# Antibody substitutions against Topoisomerase I damage affected protein 2

Target, from Onygenales (possibly one domain of the protein): MLQGINSITYLPLPDSLQATIKQAISAISGKVISHSEPYASKFDLPNNDEVKLVVEEAKKAYQKEKLPRDFSILSLHGAVFRGRWKSGGLNDTVIVPLIDHHAEVIARNESGDEKRLDWNWKSAIFVQRLTFFEIEGENKIGAIILQFRR

Starting antibody Fv: VH: EVQLVESGGGLVQPGGSLRLSCAASGFTVGHHSMNWVRQAPGKGLEWVGEIRSKSDGGTTHYAESVKGRFTISRDDSKNSLYLQMNSLKTEDTAVYYCARLRGATDFDMYPVDEEEPWGQGTTVTVSS VL: DIVMTQTPLSLSVTPGQPASISCKSSQSFEPDEAKTFFNWVLQKPGQSPQRLIYELSNRDSGVPDRFSGSGSGTDFTLKISRVEAEDVGVYYCMQSLGLPTFGQGTKLEIK

Co-folded model of the target and the binder:
């Protein structure tokens, strides 16, 4: 669980996934580089084995957190995060940053609690309640985003 | 700058067909739920139908009043939305707008600064 | 389908006076649903519709602070604290939680 924000849980990914994430970054890098809108957007994930493996590990991490409950996946897509967005209001949202470095993301819950979060390739971000996010400046983060029925 | 521009309206007889187009610029139409909304002369706004984003399966949904007669499609290569209207009735006379409206499936990532544009409208008159 | 019922359907207001428009939904909205999917749309004479209030109570860019939206459950309200001549047009409540639906519209005119 992230320090001081009760709507987010970090879901550890296996250390062995790190090389796979680097290949998945390459698979989506064109979308991230060409993204010119001042806000976040979604895109169709490429048909790529490394991307699929990252998706499967994210699903496993979510399943482990939610056991013994049944769940169903509602959506799966790529995203370029930029500017301000919100997630986690109606359904469970899992975000896997496809980056090979540390990135700072500002998060705020509905109570107005605000924290600077460290997004990186080692964890999926489980957003379980409505959370507002911001990336300052012109920075962009490519990611995989999954939505599960709560 | 995001923009939607409708075209293809005109005069058509009852039972006829017409195809409307909506060209999008400033965003990728397939990444969003796209909607058709109409307004009969002197009346309010009536939702006609939607096509969901590609990531949400690209499914279409229609108002009961047009179901079976109207078909929404998208051409990604032209960044355009279409409304095929068949078996037109005089009750279909309206200004037709395309619009990007948020839906429940967009809640997993909802840009706070994103606009919800409407086009200028195109007029369809169904008359004998 | 979620039915949205507006009252009144027509308002004639002296400039500087307040106006209030009610919208009642056929289904109750949870707070998060209203804060995401309940909106007000304005169509000025001769223009396309455009968003006025989004996420229940947030004014769109360029909308004066004399406009305010509120509500919960099934009951929602748009208020204009002091009506001005530029406020003429038709106001619609709109929801997009389910298949999008609009209220009937409230035509605002100046006396």
């Amino acid at each position: 669980m992230l320090q001081g924000i009760n709507s987010i849980t970090y879901l550890p990914l296996p250390d062995s996934l790190q090389a796979t994430i680097k290949q998945a970054i390459s698979a989506i890098s064109g979308k991230v580089i060409s993204h010119s809108e001042p806000y976040a957007s979604k895109f169709d994930l490429p048909n790529n084995d490394e991307v699929k493996l990252v998706v499967e590990e994210a699903k496993k991490a979510y399943q482990k957190e939610k056991l013994p409950r049944d769940f169903s996946i509602l959506s799966l897509h790529g995203a370029v995060f930029r500017g301000r967005w919100k997630s986690g209001g109606l359904n469970d949202t899992v975000i896997v940053p496809l980056i090979d470095h540390h990135a700072e993301v500002i998060a705020r819950n509905e109570s107005g609690d605000e924290k600077r979060l460290d997004w990186n390739w080692k964890s999926a971000i489980f957003v379980q309640r409505l959370t507002f996010f911001e990336i300052e400046g012109e920075n962009k983060i490519g990611a995989i985003i999954l939505q599960f029925r709560r | 700058e995001v923009q939607l521009v409708e075209s293809g309206g005109g005069l058509v007889q009852p039972g006829g067909s017409l195809r409307l187009s909506c060209a999008a610029s400033g965003f990728t139409v397939g990444h969003h739920s796209m909607n058709w909304v109409r307004q009969a002369p002197g009346k309010g706004l009536e939702w006609v139908g939607e096509i969901r984003s590609k990531s949400d399966g690209g499914t279409t949904h229609y108002a009961e009043s047009v179901k079976g007669r109207f078909t929404i499609s998208r051409d990604d290569s032209k960044n355009s939305l279409y409304l095929q209207m068949n078996s037109l009735k005089t009750e279909d006379t309206a200004v037709y707008y395309c619009a990007r409206l948020r839906g429940a499936t967009d809640f997993d990532m909802y840009p706070v600064d994103e606009e919800e544009p409407w086009g200028q409208g195109t007029t369809v008159t169904v008359s004998s | 389908d979620i039915v949205m019922t507006q009252t009144p359907l027509s308002l004639s207001v002296t400039p500087g006076q307040p106006a209030s428009i009610s919208c009642k939904s056929s289904q109750s909205f949870e707070p998060d649903e209203a804060k995401t999917f309940f909106n007000w749309v304005l169509q000025k004479p001769g223009q396309s519709p455009q968003r006025l209030i989004y996420e229940l109570s947030n004014r769109d860019s360029g909308v004066p602070d004399r406009f305010s939206g509120s509500g919960s459950g099934t009951d929602f309200t748009l208020k204009i604290s002091r009506v001005e001549a530029e406020d003429v047009g038709v106001y619609y409540c709109m929801q997009s939680l389910g298949l999008p639906t609009f209220g009937q519209g409230t035509k605002l005119e100046i006396k």

The site spans target strands bearing hydrophobic Phe81, Trp85 and Ile145 and basic Lys42, Arg84 and Lys86, together with loops around Tyr39, Leu90 and Arg129. The starting antibody meets it mainly through heavy CDR3. Nothing here is measured: all structures and outcomes come from computational prediction.

Antibody residues are marked heavy or light, and unmarked residues belong to the target. Numbering is sequential along each chain and follows no antibody scheme. Each variant is built on and compared with the current lead, initially the starting antibody.

## 1. Heavy 31 and 108, light 37

Heavy histidine 31 changes to isoleucine, heavy aspartate 108 to lysine and light phenylalanine 37 to methionine. The histidine grazes Lys42, the aspartate salt-bridges Lys42 and hydrogen-bonds to Ser75, and the phenylalanine rests against Leu90.

The variant is predicted to bind far worse and has no reliable pose. Lysine facing Lys42 would turn attraction into repulsion, though any of the substitutions could contribute.

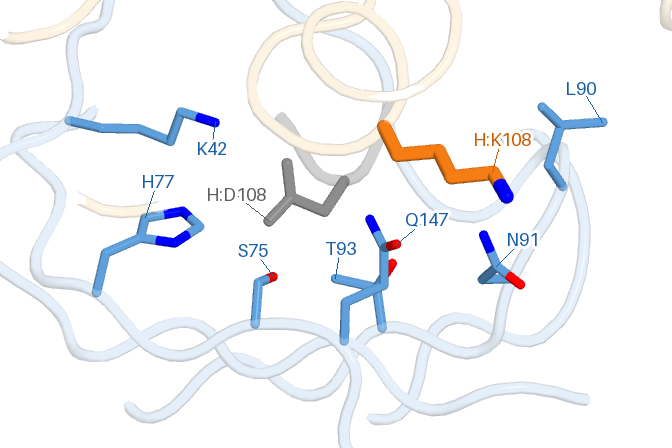
Heavy aspartate 108 to lysine near Lys42 and Ser75, with the old side chain gray, the new one orange and target residues blue. In every panel, a dashed line is a polar contact in that particular model; some don't hold up in repeat predictions, and the text doesn't count them.

## 2. Heavy 26 and 112

This variant takes heavy glycine 26 to serine and heavy valine 112 to proline. The glycine brushes Tyr39, while the valine lies against Arg84 and Trp85 and pairs its backbone with that of Arg84.

Predicted binding is much worse, and the placement is uncertain. Proline lacks an amide hydrogen and restricts the backbone, so it may disrupt that pairing.

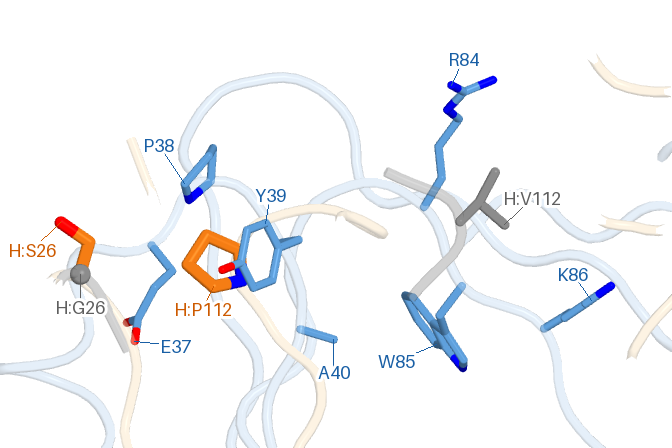
Heavy valine 112 to proline and heavy glycine 26 to serine, with Tyr39, Arg84 and Trp85.

## 3. Heavy 31 and 106

Heavy histidine 31, at the edge of Lys42, goes to aspartate. Heavy aspartate 106, which salt-bridges the same lysine, goes to glycine.

The pair is predicted to bind far better and becomes the current lead. Heavy Gly106 makes only faint contacts, including Asn91, and heavy Asp31 sits near the like-charged Glu37, so neither offers an obvious gain. However, heavy Phe107 moves from Gly89 and Leu90 onto Lys42 and Ile145. Glycine's flexibility may permit this rearrangement, although its effect is not isolated.

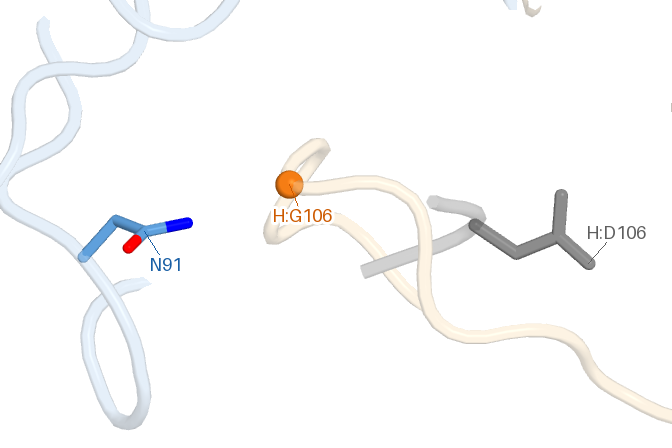
Heavy aspartate 106 to glycine, with Asn91.

## 4. Heavy 109 and 111

Heavy methionine 109 and heavy proline 111 both change to aspartate. The methionine contacts Ala40, Ser41 and Trp85, and the proline leans on Tyr39.

This variant is predicted to bind much worse, with no dependable structure for the complex. Burying two carboxylates against largely nonpolar surfaces probably costs too much lost hydration.

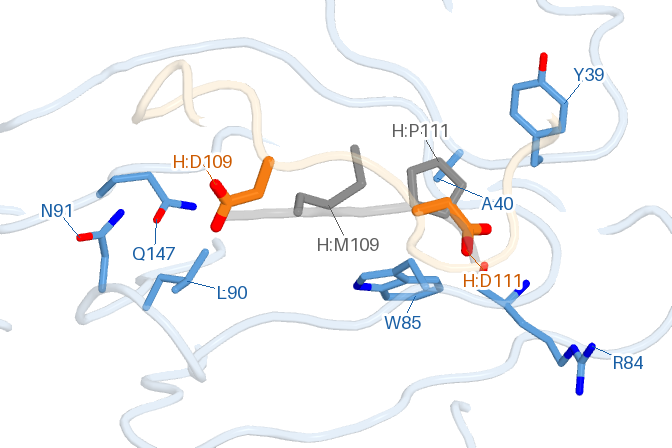
Heavy methionine 109 and heavy proline 111 to aspartate, with Tyr39, Ala40 and Trp85.

## 5. Light 35 and 37

The substitutions are light lysine 35 to arginine and light phenylalanine 37 to isoleucine. The lysine has a salt bridge with Glu110 and a backbone hydrogen bond to Lys86; the phenylalanine touches Leu90.

Binding is predicted to be far worse, and no clear pose emerges. Both replacements of light Phe37 so far remove a ring that may matter for covering Leu90, but neither is tested alone.

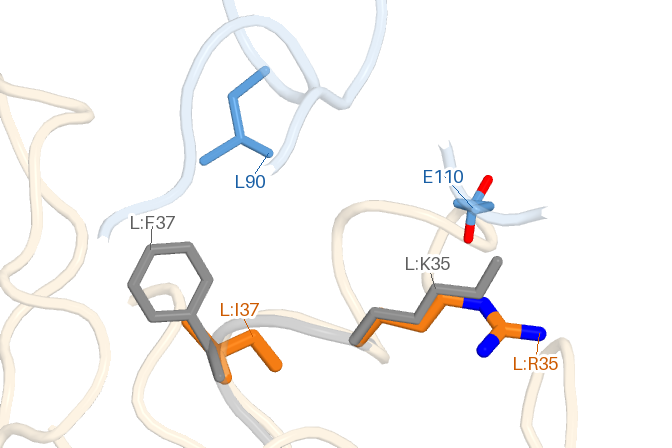
Light lysine 35 to arginine and light phenylalanine 37 to isoleucine, with Leu90 and Glu110.

## 6. Heavy 105 and 111

Heavy threonine 105, which just reaches Lys42, changes to glutamate, and heavy proline 111, against Tyr39, to methionine.

The result is predicted to bind far worse and cannot be placed reliably. Proline may be needed to shape the loop beside Tyr39, although the glutamate could also be responsible.

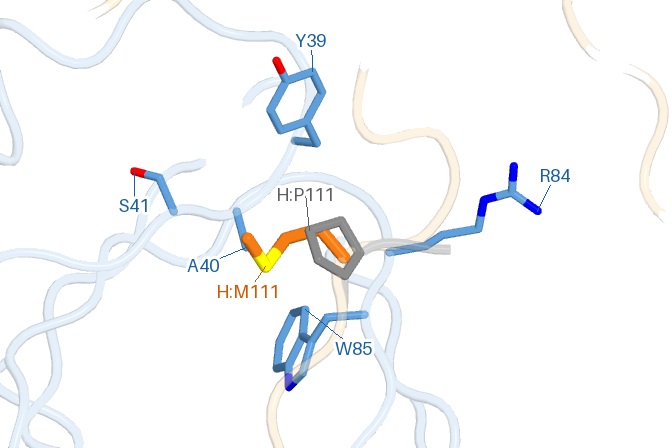
Heavy proline 111 to methionine, with Tyr39, Ala40 and Trp85.

## 7. Heavy 108

Heavy aspartate 108 changes to asparagine. In the current lead, its side chain hydrogen-bonds to the backbone of Gly88, Gly89, Leu90 and Asn91.

Predicted binding is far worse. Asparagine still touches Gly88 and Leu90 but loses those hydrogen bonds. The loop's backbone amides probably cradle the carboxylate, which a neutral group of similar shape cannot replace.

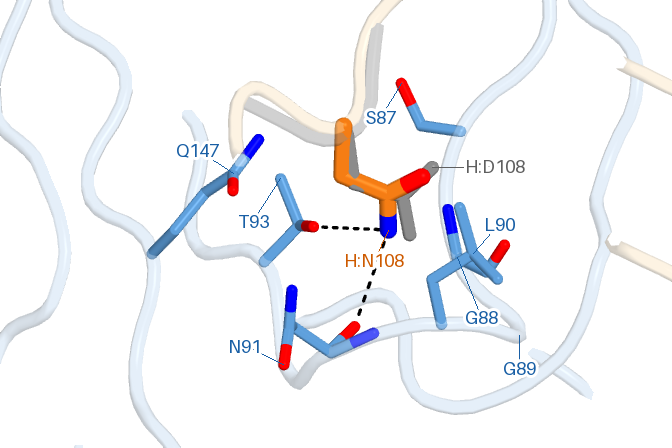
Heavy aspartate 108 to asparagine, with Ser87 through Asn91.

## 8. Heavy 110

Heavy tyrosine 110 goes to threonine. The tyrosine pairs backbones with Lys86 and lies against both Lys86 and Leu90.

The variant is predicted to bind much worse. Threonine keeps the Lys86 contacts but misses Leu90, and heavy Phe107 leaves Lys42 and Ile145. The large ring may help seat the neighbouring residues.

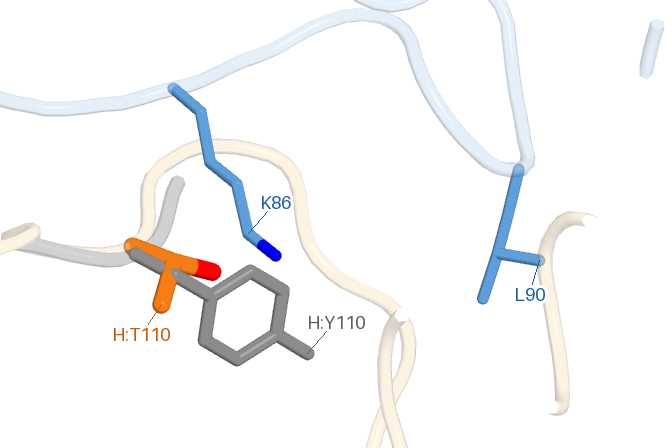
Heavy tyrosine 110 to threonine, with Lys86 and Leu90.

## 9. Light 30

Light glutamate 30, which has no consistent contact with the target, changes to aspartate.

This variant is predicted to bind better and is carried forward. The aspartate has no lasting contact either, but light Asp32 now meets Arg129 and light Leu97 meets Leu90. Heavy Ser55 gains a backbone hydrogen bond to Lys42, while heavy Val112 loses its own to Arg84. Any benefit seems indirect, perhaps through reshaping light CDR1.

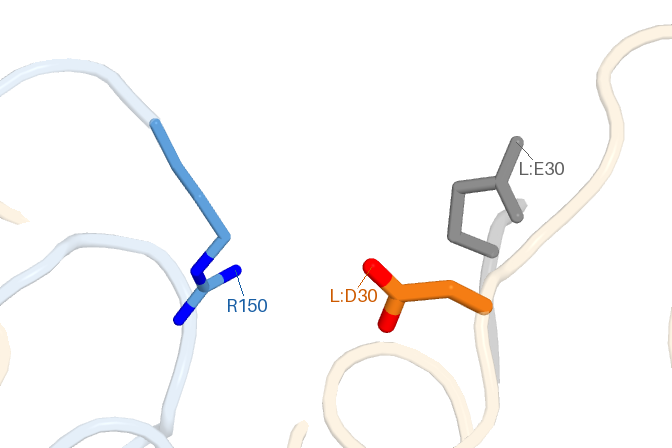
Light glutamate 30 to aspartate, with Arg150.

## 10. Heavy 113

Heavy aspartate 113, the salt-bridge partner of Arg84, goes to methionine.

The antibody is predicted to bind far worse, with no trustworthy pose. Methionine cannot balance the arginine's charge, which suggests that this ion pair anchors the loop.

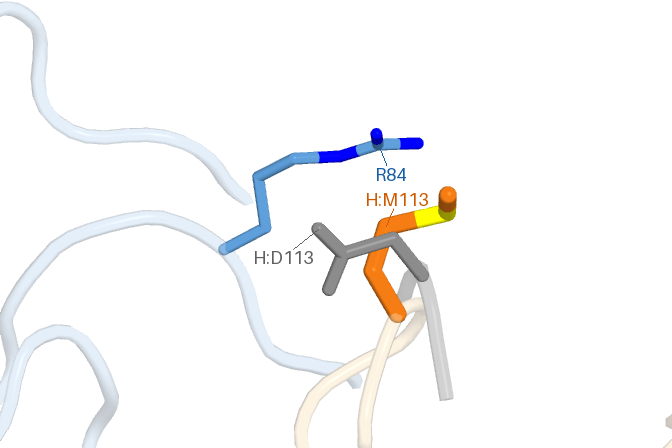
Heavy aspartate 113 to methionine, with Arg84.

## 11. Heavy 107 and 110, light 32

Heavy phenylalanine 107 changes to valine, heavy tyrosine 110 to isoleucine and light aspartate 32 to phenylalanine. Heavy Phe107 sits among Ser41, Lys42, Ala79 and Ile145, and the tyrosine contacts Lys86 and Gly88. The aspartate salt-bridges Arg129 and hydrogen-bonds to the Leu130 backbone.

Predicted binding is much worse, and the pose shifts. Valine loses Ser41 and Ala79, isoleucine loses Gly88, and light Phe32 lies against Gly89, Leu90 and Leu130 without the polar bonds. Each loss could contribute.

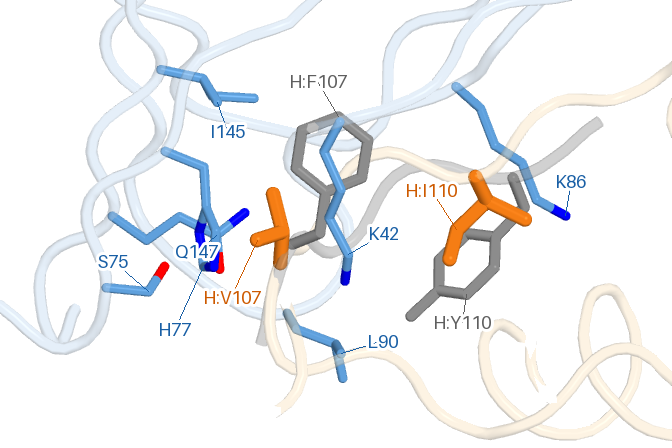
Heavy phenylalanine 107 to valine and heavy tyrosine 110 to isoleucine, with Lys42, Lys86 and Ile145.

## 12. Heavy 33, 105 and 109

This variant takes heavy serine 33 to tryptophan, heavy threonine 105 to aspartate and heavy methionine 109 to phenylalanine. Only the methionine has steady target contacts, with Phe81, Trp85 and Ile95.

The combination is predicted to bind better and becomes the current lead. Heavy Phe109 keeps those contacts and adds Ser87, Thr93 and Ile145. Heavy Trp33 has no consistent partner, and heavy Asp105 only grazes Lys42. Fuller packing of the hydrophobic patch is a plausible reason, but no variant separates the three substitutions.

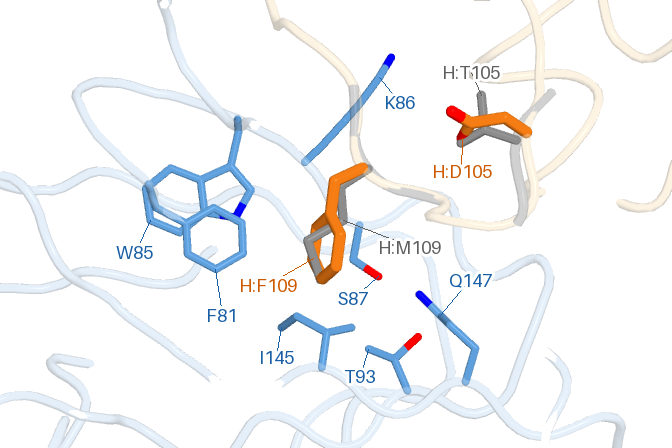
Heavy methionine 109 to phenylalanine and heavy threonine 105 to aspartate, with Phe81, Trp85 and Ile145.

## 13. Heavy 55

Heavy serine 55, resting against Ser41, changes to glycine.

Predicted binding is essentially unchanged, so the current lead keeps serine. Glycine only brushes Lys42, suggesting that the serine's contact contributes little.

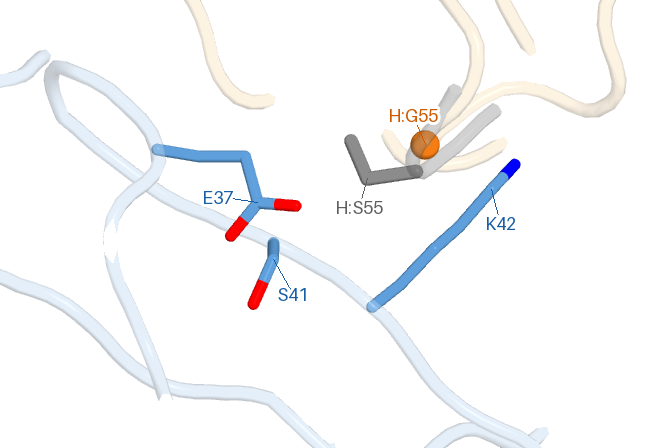
Heavy serine 55 to glycine, with Glu37, Ser41 and Lys42.

## 14. Heavy 107

Heavy phenylalanine 107 goes to isoleucine. Its ring contacts Ser41, Lys42, Ala79 and Ile145.

The variant is predicted to bind far worse. Isoleucine keeps Lys42 and Ile145 but trades Ser41 and Ala79 for packing against His77 and Gln147. The pose moves, and heavy Asp108 loses its backbone pairing with Gly88. As with valine, a branched side chain seems unable to match the ring's reach.

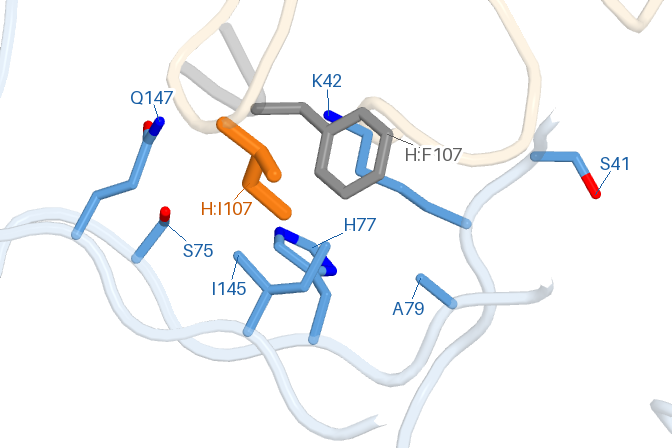
Heavy phenylalanine 107 to isoleucine, with Ser41, Lys42, Ala79 and Ile145.

## 15. Heavy 56 and 113, light 32

Heavy aspartate 56 and heavy aspartate 113 change to asparagine, and light aspartate 32 to glutamate. The original residues salt-bridge Lys42, Arg84 and Arg129, respectively.

Binding is predicted to be much worse. All three bridges disappear: the asparagines hardly reach their partners, and light Glu32 lies against Gly89 instead. Both charge and side-chain length probably matter, though their shares are unknown.

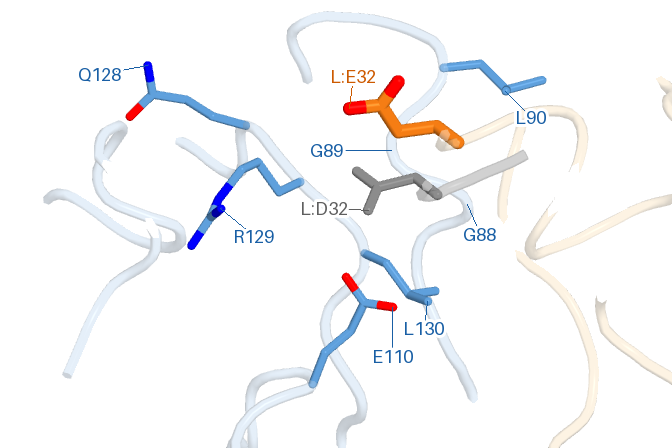
Light aspartate 32 to glutamate, with Gly89, Arg129 and Leu130.

## 16. Heavy 110

Heavy tyrosine 110, which contacts Lys86 and Gly88, changes to leucine.

This variant is predicted to bind far worse. Leucine retains the packing and backbone pairing with Lys86 but loses Gly88. Threonine, isoleucine and leucine all lose contact with the Gly88 to Leu90 loop, suggesting that the ring is needed to span the gap.

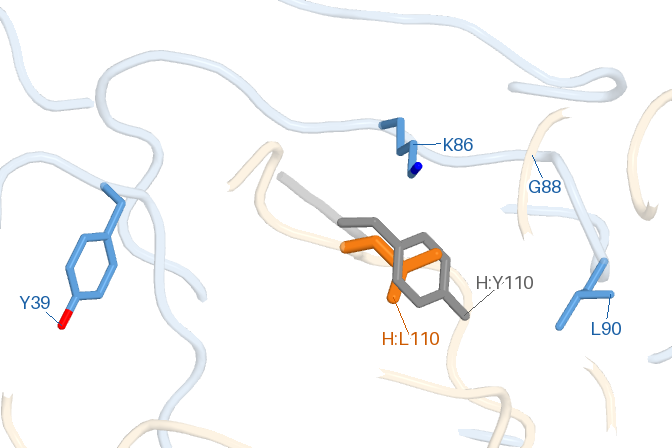
Heavy tyrosine 110 to leucine, with Lys86, Gly88 and Leu90.

## The final design and what the target favors

The best design is variant 12: VH: EVQLVESGGGLVQPGGSLRLSCAASGFTVGDHWMNWVRQAPGKGLEWVGEIRSKSDGGTTHYAESVKGRFTISRDDSKNSLYLQMNSLKTEDTAVYYCARLRGADGFDFYPVDEEEPWGQGTTVTVSS VL: DIVMTQTPLSLSVTPGQPASISCKSSQSFDPDEAKTFFNWVLQKPGQSPQRLIYELSNRDSGVPDRFSGSGSGTDFTLKISRVEAEDVGVYYCMQSLGLPTFGQGTKLEIK

It carries heavy Asp31, heavy Trp33, heavy Asp105, heavy Gly106, heavy Phe109 and light Asp30. It is predicted to bind far better than the start, with a confidently modelled interface.

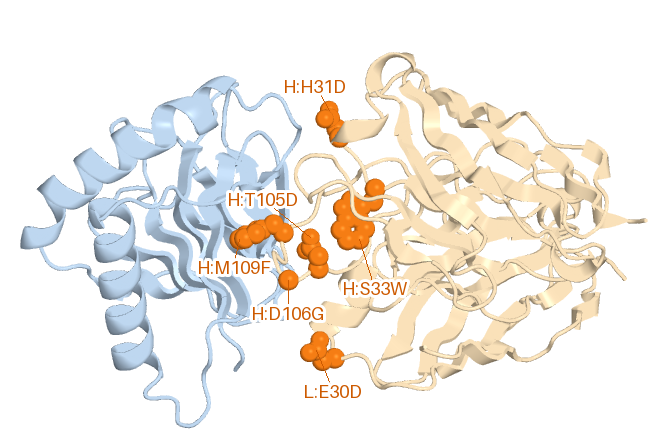
The final complex, with the target pale blue, the antibody pale orange and side chains that differ from the start as orange spheres.

The predictions favor an aromatic core in heavy CDR3: heavy Phe107 against Ala79 and Ile145, heavy Phe109 against Phe81 and Trp85, and heavy Tyr110 across Lys86 and Gly88. Flexible heavy Gly106, rigid heavy Pro111, nonpolar heavy Val112 and aromatic light Phe37 appear to support it, though that evidence comes from combined substitutions.

Around this core, the predictions favor precisely placed aspartates. The clearest are heavy Asp108, at the backbone of the Gly88 loop, and heavy Asp113, at Arg84. Light Asp32 at Arg129 and heavy Asp56 at Lys42 are less certain. Not every salt bridge needs keeping, as heavy 106 shows.

The predictions argue against neutralizing the anchoring aspartates or replacing the rings at heavy 107 and 110 with smaller branched side chains. More tentatively, they disfavor charge at heavy 109 and 111 and proline at heavy 112.